# Nanobody mutations against an MmcQ/YjbR family protein

The target was an MmcQ/YjbR family DNA-binding protein from Actinomycetes, possibly a single domain of it. The site lay mainly on helices and adjoining loops, with a mixture of charged and nonpolar side chains.

Target sequence: MCEFPFREPITRAPDPASPSPQRASSCHSEDVATEDDVRRLALALPGVEERTAYGTPAFYAGGRIFLRLRDKPEALVAWCSDLGEREALLASDPDVFFTIDHYAGHASVLVRLERIGVDELAEVIEDAWRARAPQLS

Starting nanobody (VHH): EVQLLESGGGEVQPGGSLRLSCAASGFTVSTYPMHWYRQAPGKQREWVSTIRPSRRALYAESVKGRFTISRDNAKNTLYLQMSSLRAEDTAVYYCARNNPDEPDALVWGQGTLVTVKP

Folding the sequences together gives this model.
Amino acid sequence: MCEFPFREPITRAPDPASPSPQRASSCHSEDVATEDDVRRLALALPGVEERTAYGTPAFYAGGRIFLRLRDKPEALVAWCSDLGEREALLASDPDVFFTIDHYAGHASVLVRLERIGVDELAEVIEDAWRARAPQLS
Amino acid sequence: EVQLLESGGGEVQPGGSLRLSCAASGFTVSTYPMHWYRQAPGKQREWVSTIRPSRRALYAESVKGRFTISRDNAKNTLYLQMSSLRAEDTAVYYCARNNPDEPDALVWGQGTLVTVKP
């Protein structure tokens, strides 16, 4: 029921358990991540603080940024351990992971939150945190 | 003193299989993204596969479905299981991780040669 109006179609007004965007979508929040999910997952990691960077929320581990929510384009910037990890993410699922010219040569990817599931987002966030958190002996 | 030592290369017929190993020392393989790259004669090194600390594995399109990356944390060893090998898979294969002294660079092993001969 993804692309629809009307309206109508047609009126199955009934008692059928309706279909307003009938509800599969709202029932499966694990299928689509949100900014609240980013905040929840990031702040659960050790030593993480939320700050503002360039006018949008950003997350730091030990003073080092590892995530930033971005408005234009709307996406999560996630840091990577190296350019190999960046290359791997971009190649694995281009509907989810992308980049723009501003980040050419940087070990980071942009994530389309509306295309990533919450479990995969948690993995991305943990890996970004591990890439940037200070290594204490 | 990060050290990586690849092994398991050799000659194989098309359609055959090999398992490459990368013995790591000086660090724990489970805590870093670990990569396989390859370099065919006269070509640039190209990315093949990555395994992340979260255990999610990623593959280049050209090897997807034929290669499997894994690691054995008890042996501190990274693997690449290759099957359905083709002539274009002939290359020196390298394992790699990020260079602690140069953040945008990788540390490489010495490589192991895989030759697929008709």
């Amino acid at each position: 029921m993804c692309e629809f109006p009307f309206r109508e179609p047609i009126t199955r007004a009934p008692d059928p358990a309706s279909p307003s965007p009938q509800r599969a979508s709202s029932c499966h929040s694990e299928d689509v991540a949100t900014e609240d999910d980013v905040r929840r997952l990031a702040l659960a990691l050790p030593g993480v603080e939320e700050r503002t960077a360039y006018g949008t929320p950003a997350f730091y581990a030990g003073g080092r940024i590892f995530l930033r929510l971005r408005d234009k384009p709307e996406a999560l910037v996630a840091w990577c351990s190296d350019l190999g990890e960046r290359e791997a993410l971009l190649a694995s699922d281009p509907d989810v992971f992308f980049t723009i010219d501003h980040y050419a040569g940087h070990a980071s990817v942009l994530v389309r939150l509306e295309r990533i599931g919450v479990d995969e987002l948690a993995e991305v966030i943990e890996d970004a945190w591990r890439a940037r958190a200070p290594q204490l002996s | 003193e990060v050290q990586l030592l690849e092994s398991g290369g050799g000659e194989v017929q098309p359609g055959g299989s090999l398992r490459l190993s990368c013995a790591a020392s000086g660090f724990t393989v489970s805590t870093y993204p670990m990569h396989w790259y390859r370099q065919a004669p006269g070509k640039q090194r190209e990315w093949v596969s990555t395994i992340r600390p979260s255990r999610r594995a990623l593959y280049a399109e050209s090897v997807k479905g034929r290669f499997t990356i894994s690691r054995d944390n008890a042996k501190n060893t990274l693997y690449l299981q290759m099957s359905s090998l083709r002539a274009e898979d002939t290359a020196v294969y390298y394992c790699a991780r990020n260079n602690p002294d140069e953040p945008d660079a990788l540390v490489w092993g010495q490589g192991t040669l895989v030759t697929v001969k008709p």

Every structure and outcome here was computed, and none was measured at the bench. Numbering runs sequentially along each chain, without an antibody scheme. Each step was compared with the baseline, the best design up to that point.

## Step 1: H35Q

When it came to H35Q, predicted binding got far worse. In the binder's CDR1, H35 had hydrogen-bonded to target D82 and rested against G84 and E85. With glutamine, the binder could not be placed reliably. Glutamine can also form hydrogen bonds, so the shape of the histidine ring may have mattered. H35 stayed.

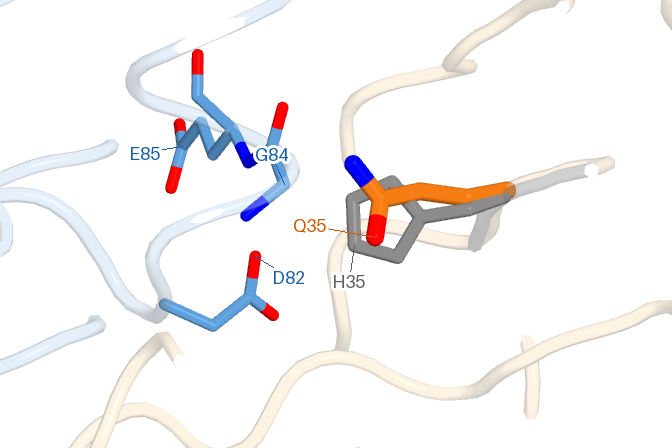
H35Q laid onto the earlier pose, with the old side chain gray, the new one orange, and target D82, G84 and E85 blue. The close-ups each come from a single predicted structure, whose polar contacts are dashed; the text goes by what most predictions agree on, which may be fewer bonds.

## Step 2: D104Y

The predicted binding verdict on D104Y was an improvement. In CDR3, aspartate had only grazed target L83. Tyrosine lay against target L83, H106 and A107, and its backbone hydrogen-bonded to that of L83. The ring probably covered this patch better while removing a negative charge from beside an acidic surface. Y104 entered the baseline.

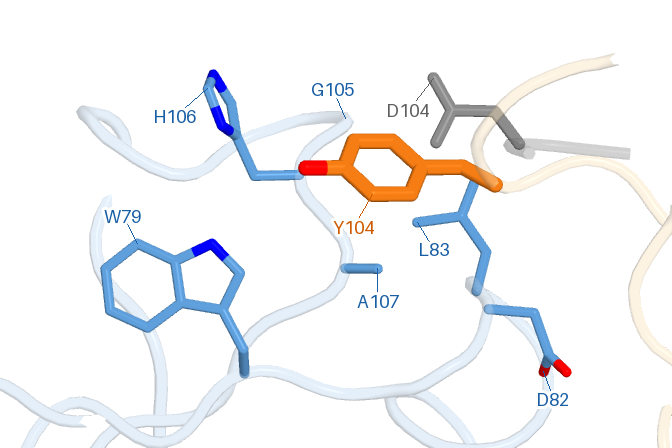
D104Y beside target W79, L83, H106 and A107.

## Step 3: R52N + Y104D

Once R52N + Y104D was made, the binder was expected to bind far worse. R52 in CDR2 had formed a salt bridge with target D127, and Y104 had covered the patch around target L83. The variant had no dependable placement. Since the starting design had docked with D104, asparagine at 52 probably shared the blame. Neither mutation was kept.

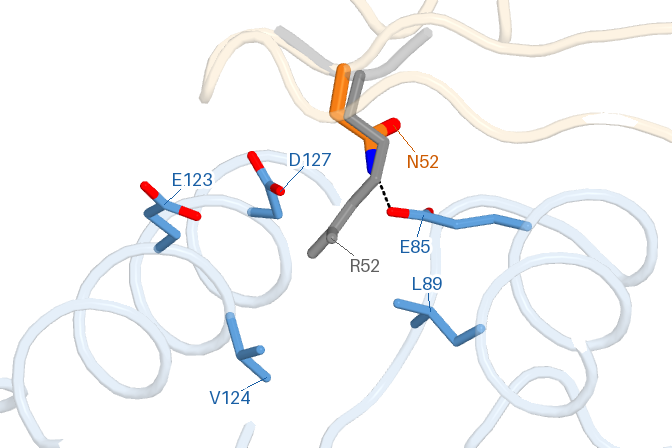
R52N near target E85, E123 and D127.

## Step 4: R52Q

After R52Q, the binder was predicted to hold the target more tightly than the baseline did. Glutamine gave up the salt bridge to target D127 but still touched that residue, and it gained a hydrogen bond to target E85. Positive charge thus seemed dispensable here. Reach may have mattered more, as glutamine is one carbon longer than asparagine. Q52 was carried forward.

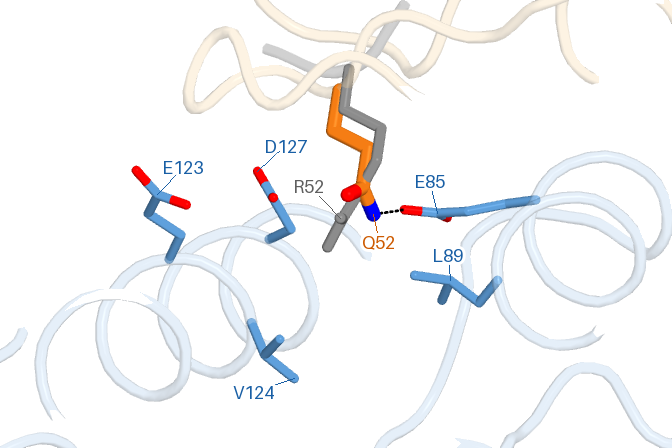
R52Q near target E85, E123 and D127.

## Step 5: P53R + R55G

With P53R + R55G, modelled binding got better. In CDR2, R53 kept proline's contact with target R130 and added salt bridges to E126 and D127, which presumably outweighed repulsion from R130. Position 55 had no lasting contact before or after.

Elsewhere, binder N98 gained a backbone hydrogen bond to target D82, while binder Q52 and S54 lost contacts with target D127, and S54 with E123. The new salt bridges offered a plausible explanation, but this step did not separate the mutations. Both joined the baseline.

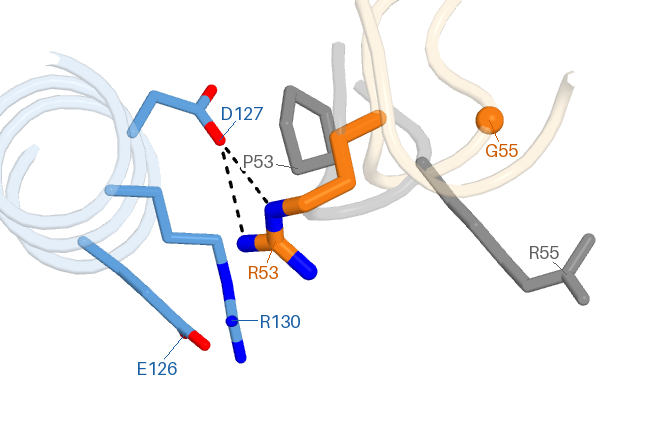
P53R + R55G with target E126, D127 and R130.

## Step 6: R53P + Y104D

For R53P + Y104D, the computed verdict was much weaker binding. Proline touched target R130 but could not pair with E126 or D127. Aspartate touched target L83 but lost the backbone hydrogen bond and the contacts with H106 and A107. Binder N98 also lost its backbone hydrogen bond. Binder Q52 and S54 returned to target D127, apparently without making up the difference. The baseline stood.

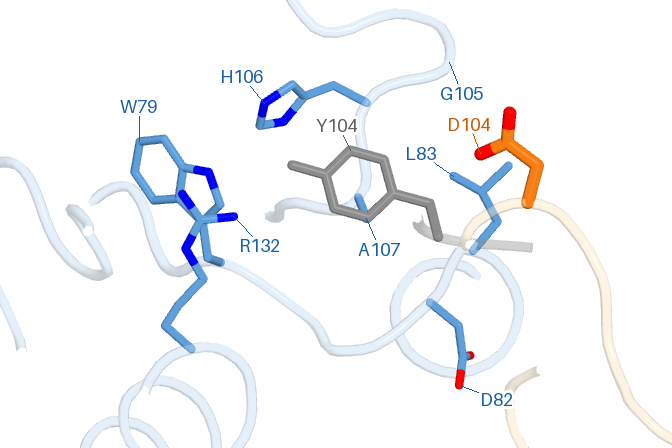
Y104D beside target L83, H106 and A107.

## Step 7: L58T + L106W

With L58T + L106W in place, the binder was expected to bind far worse. L58 in CDR2 had nestled against target A88, L89 and S92, and L106 in CDR3 against target D82. No trustworthy complex emerged. Threonine may have been too small and polar, or tryptophan too bulky, or both. The pair was dropped.

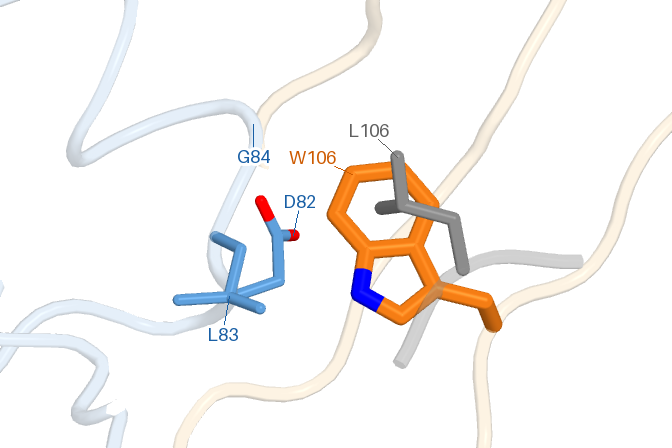
L106W laid onto the earlier pose, near target D82, L83 and G84.

## Step 8: N99D

After N99D, the modelled binder held on about as tightly as the baseline. Neither side chain at this CDR3 position made a persistent contact with the target, which probably explained why the added charge was tolerated. N99 remained.

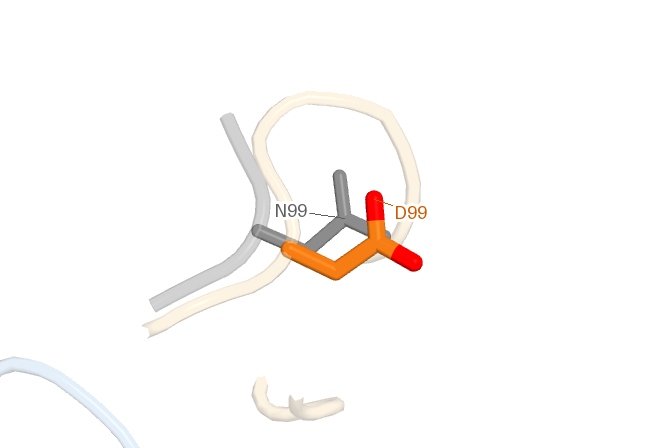
N99D, with no target residue close enough to be drawn.

## Step 9: R56Y

When it came to R56Y, predicted binding fell sharply. R56 in CDR2 had leaned on target E120 and formed a salt bridge with it, whereas uncharged tyrosine found no stable partner. Binder P33 also lost contact with target E85, and binder N98 its backbone hydrogen bond to target D82. The salt bridge may therefore have helped seat the wider interface. R56 stayed.

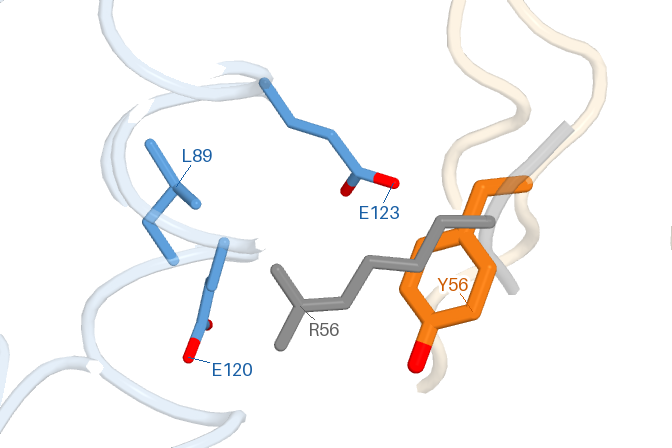
R56Y near target L89, E120 and E123.

## Step 10: H35Y

The verdict on H35Y was a large loss of predicted binding. Histidine had fitted against target D82, G84 and E85 while hydrogen-bonding to D82, and tyrosine left the binder's placement uncertain. An aromatic ring alone seemed insufficient, perhaps because this one was too long for the space. The baseline kept H35.

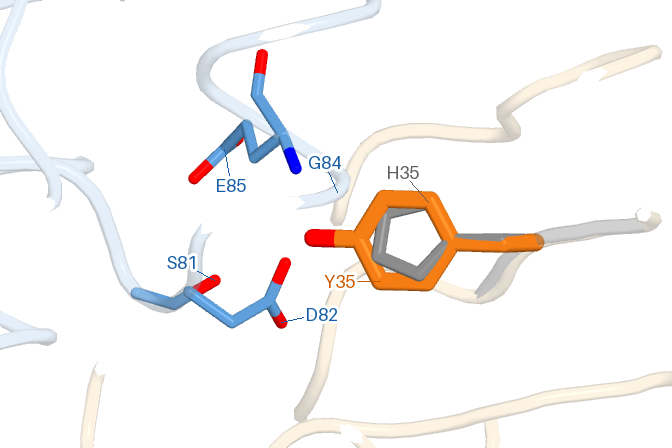
H35Y laid onto the earlier pose, near target S81, D82, G84 and E85.

## Step 11: L58I + N98R

Once L58I + N98R was made, the binder was expected to bind better. I58 retained leucine's contacts with target A88 and S92 but lost L89. In CDR3, R98 stayed against target D82 and exchanged the backbone hydrogen bond there for a hydrogen bond to the backbone of target A131.

Binder Y37 lost a hydrogen bond to target E87, and binder R56 and Y104 fitted less closely against target E120 and L83, respectively. Arginine's reach and charge may have compensated, although neither mutation was tested alone. Both were carried forward.

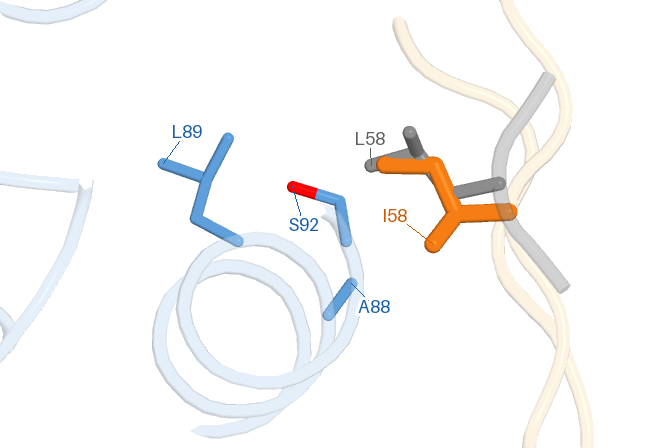
L58I beside target A88, L89 and S92.

## Step 12: R56H

After R56H, the binder was predicted to hold on more loosely than the baseline. The salt bridge to target E120 disappeared, and histidine merely brushed target E123. Being shorter and mostly neutral, it probably failed to replace arginine's charge, just as tyrosine had. R56 was retained.

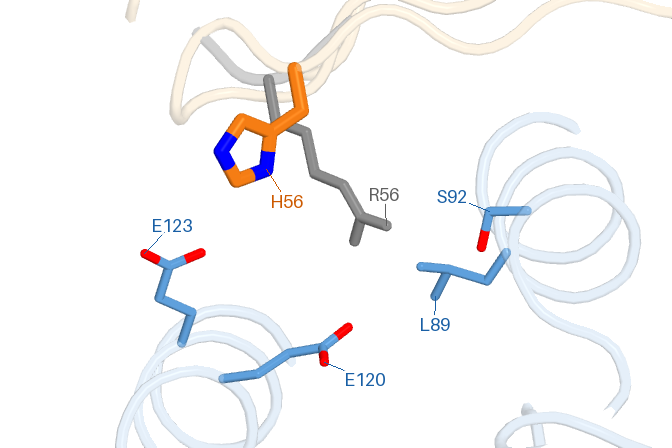
R56H near target L89, S92, E120 and E123.

## Step 13: R53P

With R53P alone, computed binding got worse. Contact with target R130 survived, but the salt bridges to E126 and D127 did not. Binder Y37 regained its hydrogen bond to target E87, and binder Q52 and S54 again met target D127. The net loss supported a contribution from R53 itself, and it stayed.

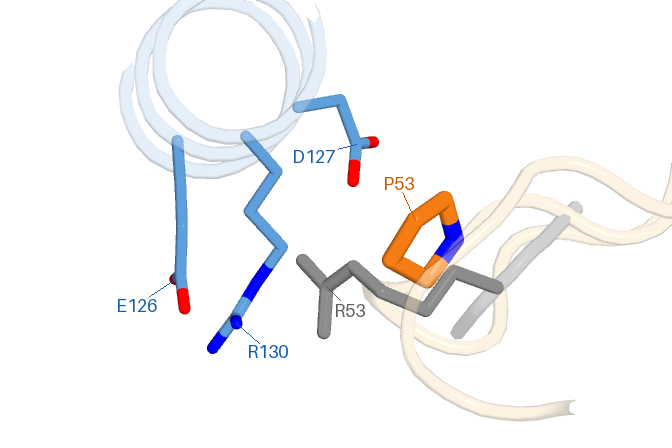
R53P beside target E126, D127 and R130.

## Step 14: P103Q

The predicted binding verdict on P103Q was roughly no change. In CDR3, proline had skimmed target S81, and glutamine made equally slight contact with target R132. The position appeared peripheral, and P103 remained.

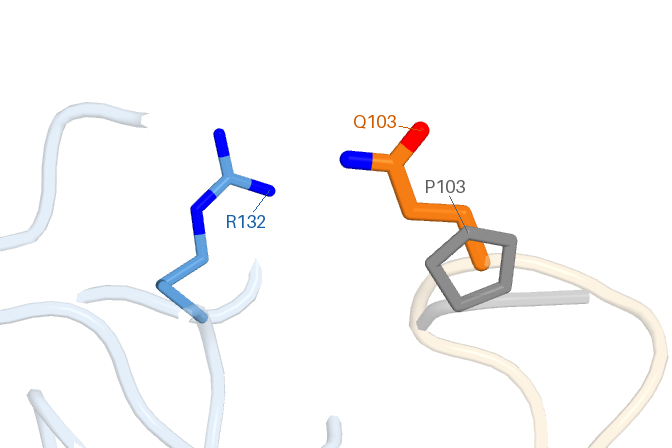
P103Q near target R132.

## Step 15: H35N

With H35N in place, the binder was expected to bind far worse, and its position on the target became unreliable. Asparagine may have been unable to reproduce histidine's hydrogen bond to target D82 together with its fit against G84 and E85. As with glutamine, polarity alone seemed insufficient. H35 was kept.

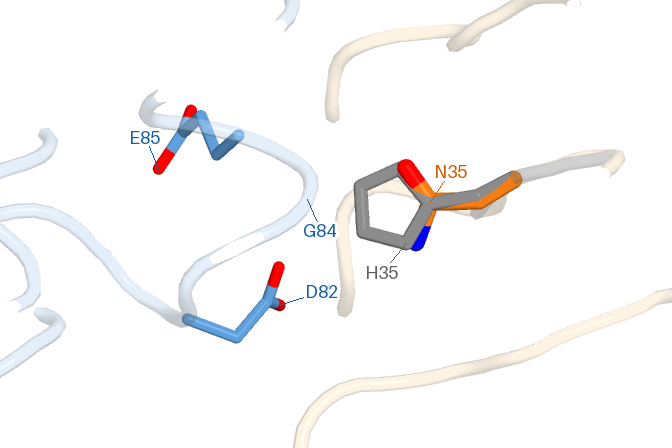
H35N laid onto the earlier pose, near target D82, G84 and E85.

## The resulting design

The best design carried R52Q + P53R + R55G + L58I + N98R + D104Y. It ranked far above the start in predicted binding, and its interface was modelled with confidence.

Final sequence: EVQLLESGGGEVQPGGSLRLSCAASGFTVSTYPMHWYRQAPGKQREWVSTIQRSGRAIYAESVKGRFTISRDNAKNTLYLQMSSLRAEDTAVYYCARRNPDEPYALVWGQGTLVTVKP

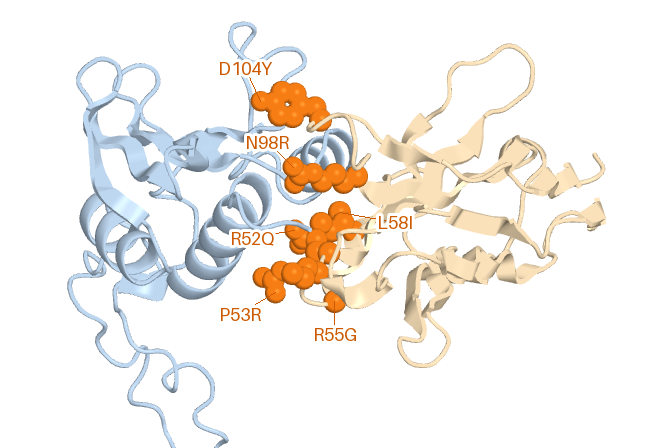
The whole final complex, with the target pale blue, the binder pale orange and the side chains that differ from the start as orange spheres.

## What the target wanted from a binder

The predictions favored histidine at binder position 35, facing target D82, and arginines at 53 and 56, facing target E126 and D127, and E120, respectively. Yet this acidic site did not reward positive charge everywhere: at binder position 52, a glutamine hydrogen-bonded to target E85 outranked arginine. At 104, tyrosine was preferred to aspartate beside target L83 and A107.

Binder I58 and R98 were favored as a pair, and G55 was never tested alone. Binder P33, W47, T50 and L106 supplied further packing, though their individual importance was not established.

The predictions argued against glutamine, asparagine or tyrosine at 35, proline at 53, and tyrosine or histidine at 56. They also disfavored L58T + L106W together, and probably asparagine at 52. The mutations tried at 99 and 103, where the binder had little or no contact, made little difference.